Side-chain swaps in a minibinder against prostamide/prostaglandin F synthase

The target was prostamide/prostaglandin F synthase from Euechinoidea.

Target sequence: MESSCNLSNNRVTNVQTGETITLSSLWEEGACVIQFLRRFGCPICRMGARDITHLKPRLDAANVRLVAIGQEETGAKEFIESGFWTGDLFIDQQKKTYGDLKYKRYNFLTIMANLMCKMTREAVSKATSEGITGNMTGDALQMGGTLVIDKGGKVLLDFKQETPADSVPLDRVLHVLGIGRQSRTLSVESR

Starting binder sequence: DSLLNEFFDEAIIEFLLKELEFMFENGLATEDEVQAFIAYLEEQDPEMAEAFRELYEEFKRRMAQ

Backbone model:
């Protein structure tokens, strides 16, 4: 999507504070990176969330907010306590925002094909080698994504997952925000 | 030993078993859908179809406990 105007009045609830806000408040003061999580219990989703938090020092230095949004409160506190996410976490309890973003929702056959594919198997093996475990929370059929929005609501990057293992290139996030290139250093350190 | 273990290491097997468990427990999967998926795999890769069939038998064994 080219503009965030159809998202502006969507409401999300902060897991830590219980406060409900409109999405547009996230980009009133500056640019925002929003990680839309597939499900809290998925090991590869946990690995992806942790990896994007490695950008936080650089995002903070540029006054760019980093937040995550999930679809349901179940498992959210455990997700934070396990250390996969260190920033603000919100819940889209009305389950409206993922549809407005046109994130994919698969049927059983398609999700199984995507779970068994080589990319997913490699991601699971990597998460396992790093000691990342999962649990039974979340909607297995729903895909997520990453949205980068400039101050005032202009969409700079709209990444929609095609598979559960699909993740936004972190150097692309930095690039659209105008934050200096360190692609070789970033790929080594952002693991 | 088996095609399941030739195609997938233990981490992948456990991952797939938990995903199957989730989908059945939440009404996101049916026996008919599983059989349709197996038939799809038979047309693409018969050895993968057999590996998945072995995985599904293990899933059913665990759910019966």
């Amino acid at each position: 999507m080219e503009s965030s105007c159809n998202l502006s009045n969507n409401r999300v609830t902060n897991v830590q504070t219980g406060e409900t806000i409109t999405l547009s408040s996230l980009w009133e003061e500056g640019a925002c990176v929003i990680q839309f999580l597939r499900r809290f219990g998925c090991p590869i989703c946990r690995m992806g969330a942790r990896d994007i938090t490695h950008l936080k020092p650089r995002l903070d230095a540029a006054n760019v907010r980093l937040v995550a949004i999930g679809q349901e409160e179940t498992g959210a506190k455990e997700f934070i306590e396990s250390g996969f996410w260190t920033g603000d976490l919100f819940i889209d309890q009305q389950k409206k925002t993922y549809g407005d973003l046109k994130y994919k929702r698969y049927n059983f056959l398609t999700i199984m094909a995507n779970l068994m594919c080589k990319m997913t198997r490699e991601a699971v093996s990597k998460a396992t080698s790093e000691g990342i475990t999962g649990n039974m929370t979340g909607d297995a059929l729903q895909m997520g994504g990453t949205l980068v929005i400039d101050k005032g609501g202009k969409v700079l990057l709209d990444f929609k997952q095609e598979t559960p293992a699909d993740s936004v290139p972190l150097d692309r996030v930095l690039h659209v925000l105008g934050i200096g290139r360190q692609s070789r250093t970033l790929s080594v350190e952002s693991r | 030993d088996s095609l399941l273990n030739e195609f997938f290491d233990e981490a992948i097997i456990e991952f797939l078993l938990k995903e199957l468990e989730f989908m059945f427990e939440n009404g996101l999967a049916t026996e008919d859908e599983v059989q349709a998926f197996i038939a799809y795999l038979e047309e693409q890769d018969p050895e993968m179809a057999e590996a998945f069939r072995e995985l599904y038998e293990e899933f059913k064994r665990r759910m019966a406990q």

All structures and effects described here came from computational prediction, and none was confirmed by experiment.

1. The binder swap Ile12Val shortened a helix 2 residue that lay against target Arg121 and Val124. The mutant was predicted to bind more tightly and became the best design so far. Val12 kept both partners, while binder Asp9 gained a hydrogen bond to target Ser125 and binder Phe15 lost contact with target Thr120. The smaller branched side chain may have let this end of the binder settle differently against the target helix.

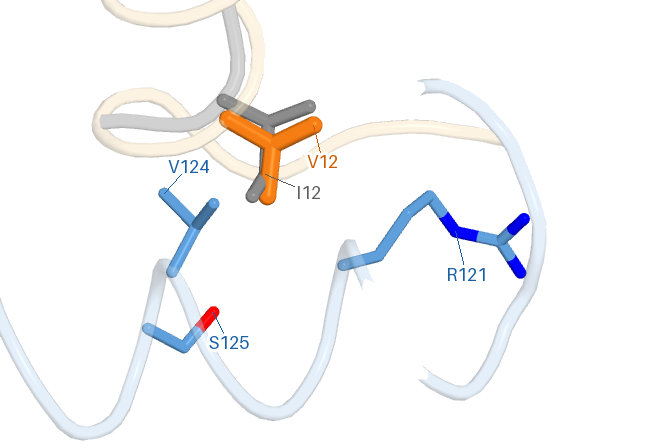
Ile12Val with target Arg121, Val124 and Ser125; in the close-ups the old side chain is gray, the new one orange and the target's residues blue. Dashes in these pictures mark polar contacts in a single prediction; the text follows the consensus of the predictions, so the two can differ.

2. Ala36Trp placed a bulky ring in binder helix 3, where alanine had only grazed target Leu109. The predicted effect was negative, and the swap was dropped. Trp36 found no lasting partner on the target, so its large nonpolar surface apparently added nothing, although the contacts did not explain the decline.

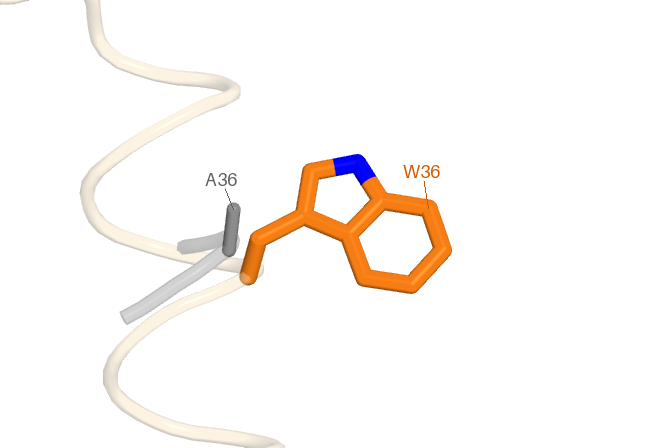
Ala36Trp, with no target residue near enough to be drawn.

3. Glu19Lys reversed the charge of a binder helix 2 residue that formed salt bridges with target Arg38 and Arg39 and touched Leu115. The mutant came out far behind in the prediction, and Glu19 was retained. The binder could no longer be placed reliably on the target. Lysine probably replaced attraction to the neighboring arginines with repulsion.

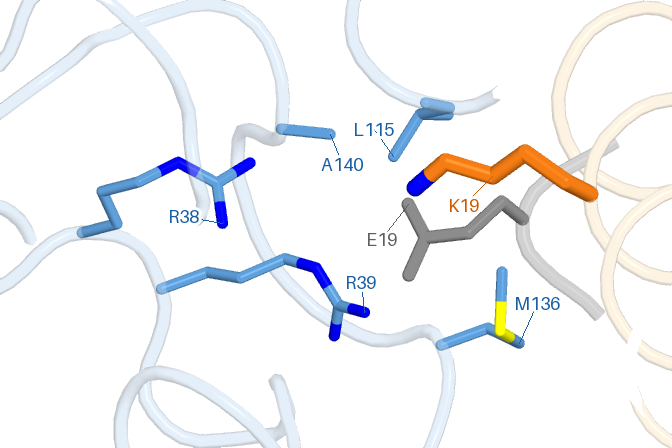
Glu19Lys with target Arg38, Arg39, Leu115, Met136 and Ala140.

4. Asp9Glu lengthened the binder loop residue that was hydrogen-bonded to target Ser125. The swap was predicted to be neutral and was not kept. Glu9 made the same bond, suggesting that the loop could present a carboxylate on a side chain of either length.

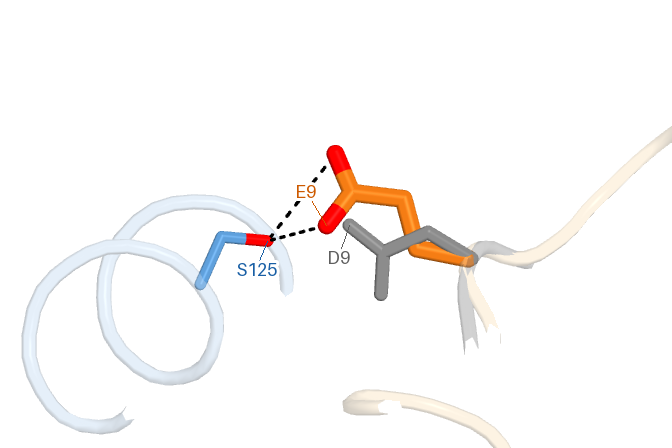
Asp9Glu with target Ser125.

5. Leu20Trp enlarged a binder helix 2 residue that rested on target Phe108 and Met112. It was predicted to destabilize the complex greatly and was discarded. Trp20 made only glancing contact with Phe108. Binder Phe22 lost target Met136 and binder Met23 lost target Met112, although binder Phe15 regained target Thr120. The indole was probably too large for the space that leucine filled and disturbed the surrounding packing.

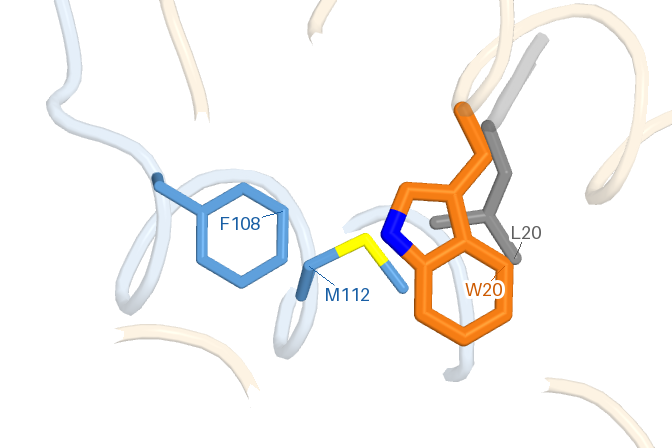
Leu20Trp with target Phe108 and Met112.

6. Leu28Asp put a charge at a binder loop position that contacted target Leu141. The mutant came out ahead in the prediction and was carried forward with Val12. Asp28 still touched Leu141, while binder Phe22 gained contact with target Arg39 and binder Met23 with target Ala140. Asp28 also sat near the like charge of target Asp139, which is normally unfavorable. The benefit may therefore have been indirect, arising from closer seating of helix 2.

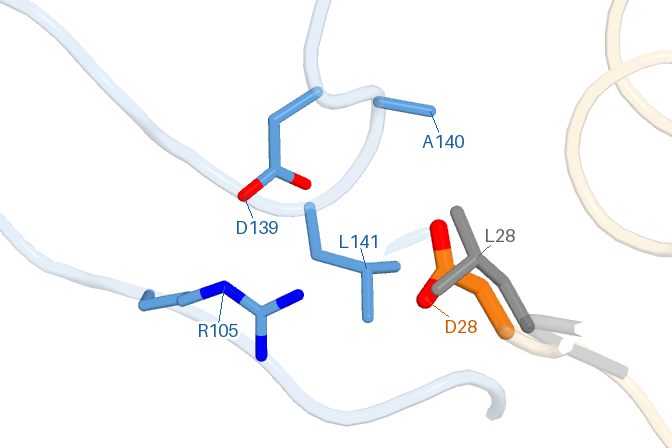
Leu28Asp with target Arg105, Asp139, Ala140 and Leu141.

7. Glu33Phe introduced an aromatic ring in binder helix 3, where glutamate leaned on target Phe108. Predicted binding was essentially unchanged, and Glu33 stayed. Phe33 also contacted Phe108, while a contact between binder Tyr40 and target Leu109 disappeared. Pairing the aromatic rings seemed to offer no net advantage over the contact that glutamate already made.

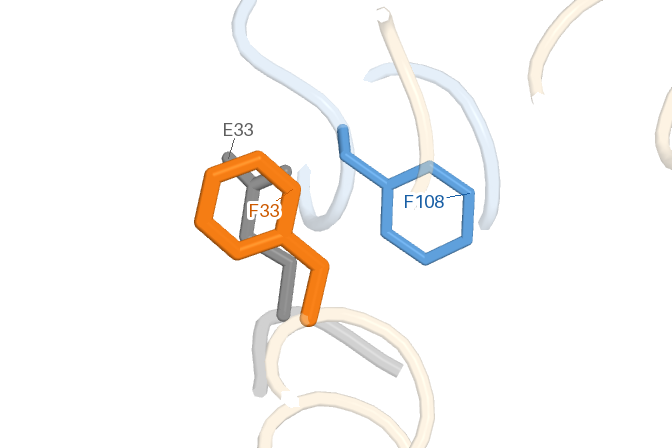
Glu33Phe with target Phe108.

8. Glu21Tyr and Phe22Ile were made together in binder helix 2. Glu21 had touched target Met136, and Phe22 had touched target Arg39, Met136, Thr137, Gly138 and Ala140. The pair was predicted to be helpful and joined Val12 and Asp28 in the best design so far. Tyr21 lay against Met136, and Ile22 kept the partners of Phe22 except Gly138. Binder Lys18 gained contact with Met136 and a hydrogen bond to the backbone of target Gly134; binder Phe15 regained target Thr120, and binder Tyr40 lost target Leu109. The helix may have fitted this target loop better, but neither swap could be credited alone.

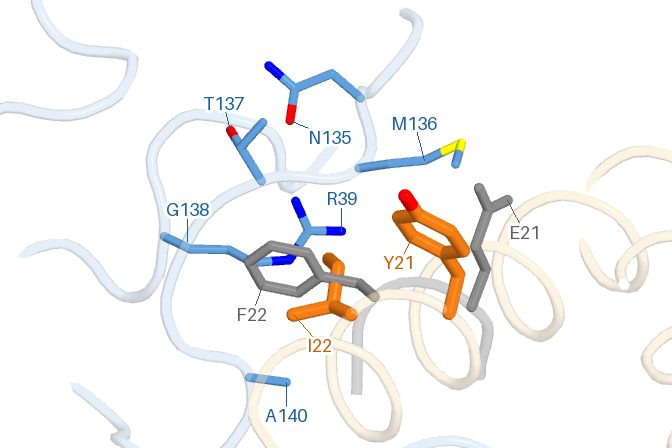
Glu21Tyr and Phe22Ile with target Arg39, Met136, Thr137, Gly138 and Ala140.

9. Met23Lys and Phe37Ala were combined. Met23, in binder helix 2, had contacted target Phe108, Ile111, Met112, Ala140 and Leu141, and Phe37, in helix 3, had covered target Leu109, Met112, Ala113 and Met116. The mutant was predicted to bind far more weakly and was rejected. Its position on the target was too uncertain to assign contacts. Burying a charge among nonpolar residues, removing a large ring from them, or both could have been responsible.

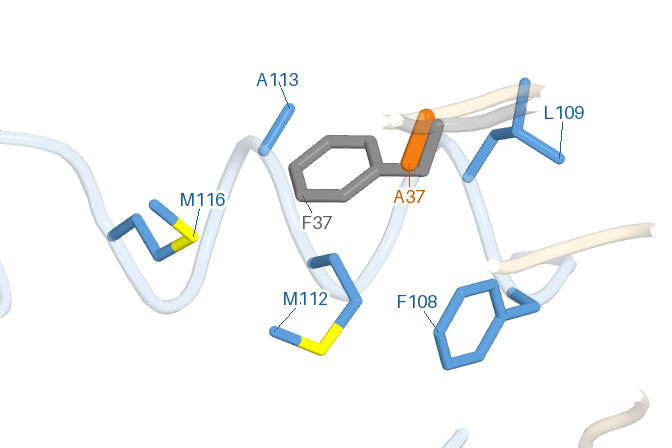
Phe37Ala, with the mutant laid onto the earlier design's pose, beside target Phe108, Leu109, Met112, Ala113 and Met116.

10. Lys18Gly was paired with Glu54Gln. Lys18, in binder helix 2, had bonded to the backbone of target Gly134 and touched Met136, whereas Glu54, in helix 4, had no consistent target partner. The mutant came out level with the best design so far in the prediction, and neither swap was kept. Gly18 lost the hydrogen bond and only brushed Met136, and Gln54 remained unengaged. The lysine's contacts thus appeared dispensable, at least alongside Gln54.

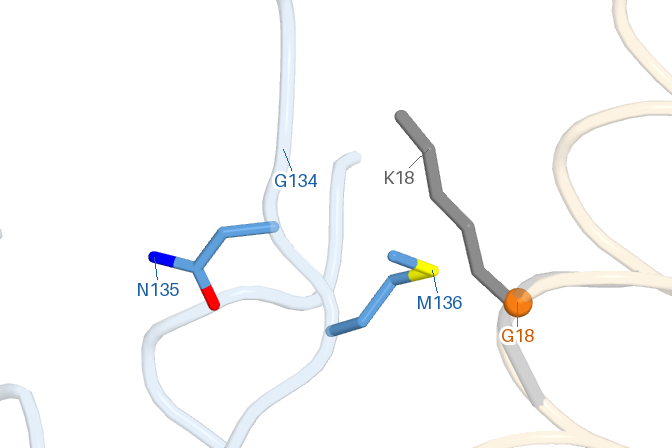
Lys18Gly with target Gly134, Asn135 and Met136.

11. Met23Leu changed the binder residue spanning target Phe108, Ile111, Met112, Ala140 and Leu141 to a branched one. It was predicted to be harmless but offered no gain, and Met23 remained. Leu23 kept all those contacts except Met112, suggesting that a nonpolar side chain of similar size sufficed here.

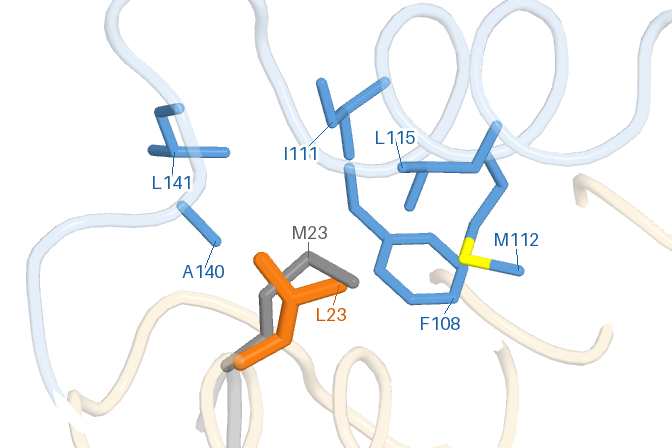
Met23Leu with target Phe108, Ile111, Met112, Leu115, Ala140 and Leu141.

12. Phe7Ile and Glu33Lys altered a binder helix 1 residue that skimmed target Arg121 and the helix 3 residue beside target Phe108. The predicted effect was negligible, and the pair was not adopted. Ile7 stayed at the margin of Arg121, and Lys33 still touched Phe108. Glutamate, phenylalanine and lysine had all made this contact, which suggested that it depended on side-chain carbon atoms and little on charge.

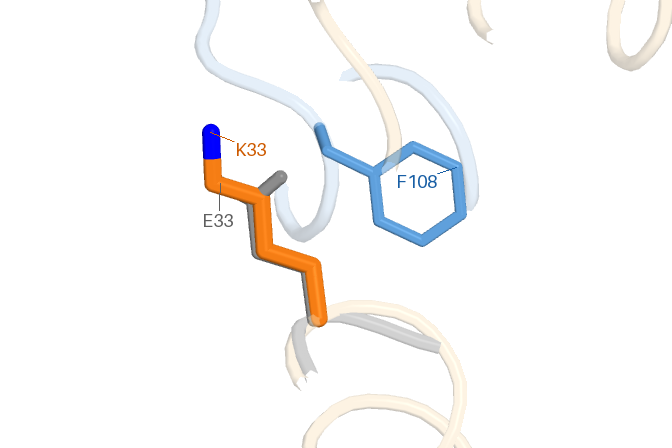
Glu33Lys with target Phe108.

13. Phe7Ile was then made alone, again replacing the binder ring that lightly touched target Arg121. The mutant was predicted to bind about as tightly as the best design so far, which kept Phe7. Ile7 made the same faint contact. This made it unlikely that the swaps in the preceding mutant had masked large, opposing effects.

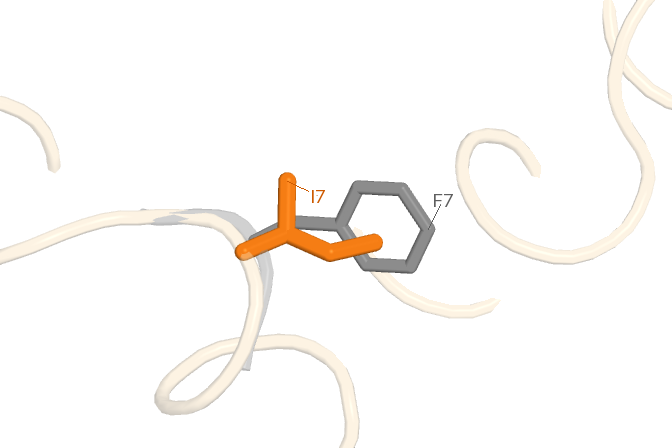
Phe7Ile, with no target residue within drawing distance.

14. Phe52Ile reduced a binder helix 4 residue that sat against target Met112 and Met116. It was predicted to leave the stability of the complex about the same and was not retained. Ile52 kept only Met116, binder Leu16 lost Met116, and binder Met23 lost Met112. Binder Leu41 newly reached Met116, so repacking around the flexible target methionines may have offset the losses.

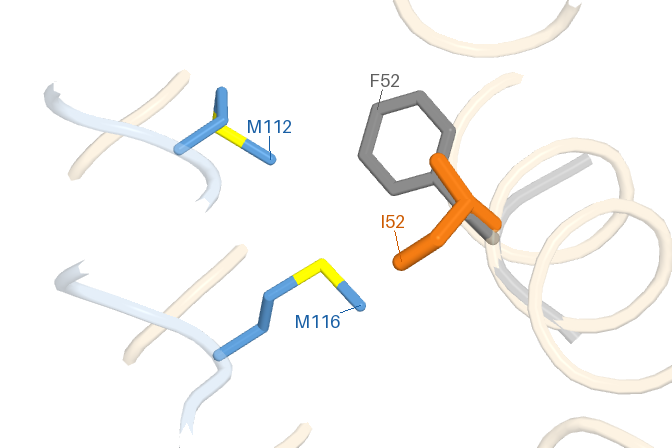
Phe52Ile with target Met112 and Met116.

15. Glu25Lys reversed a charge in binder helix 2 at a position without persistent target contact. The predicted effect was neutral, and Glu25 was kept. Lys25 did not engage the target either, which probably explained why this reversal was tolerated when the same one at position 19 was not.

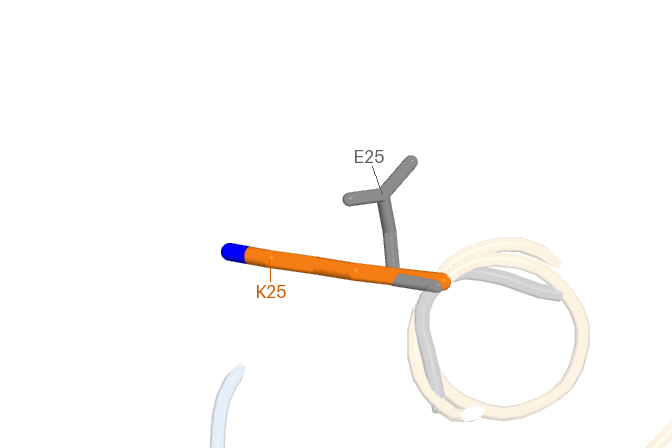
Glu25Lys, with no target residue close enough to show.

The best design overall was mutant 8, carrying Ile12Val, Glu21Tyr, Phe22Ile and Leu28Asp. It came out far ahead of the starting design in the prediction, and its interface was modelled with confidence.

Final binder sequence: DSLLNEFFDEAVIEFLLKELYIMFENGDATEDEVQAFIAYLEEQDPEMAEAFRELYEEFKRRMAQ

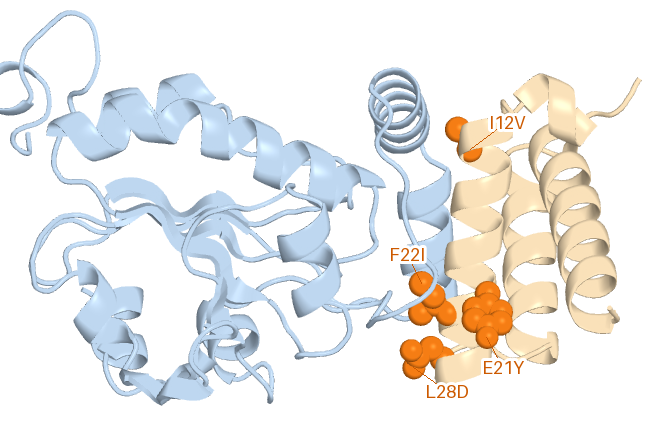
The whole final complex, with the target pale blue, the binder pale orange and the side chains that differ from the start as orange spheres.

The predictions favored a binder whose helix 2 combined an acidic anchor with closely fitted nonpolar side chains. Glutamate at position 19 paired with target Arg38 and Arg39. Leucine at 20 and methionine or leucine at 23, together with Phe37 from helix 3, covered the hydrophobic target helix from Phe108 to Met116. Binder Phe15 and Leu16 extended this surface but were never varied. Valine was preferred to isoleucine at 12, against target Arg121 and Val124. Along the target loop from Met136 to Leu141, the favored binder residues were Tyr21 and Ile22, taken as a pair, and Asp28, despite a nearby like charge.

Binder positions 7, 9, 18, 25, 33, 52 and 54 tolerated the swaps tried, without predicted gain. The predictions disfavored tryptophan at 36 and, much more strongly, lysine at 19, tryptophan at 20, and lysine at 23 combined with loss of the ring at 37.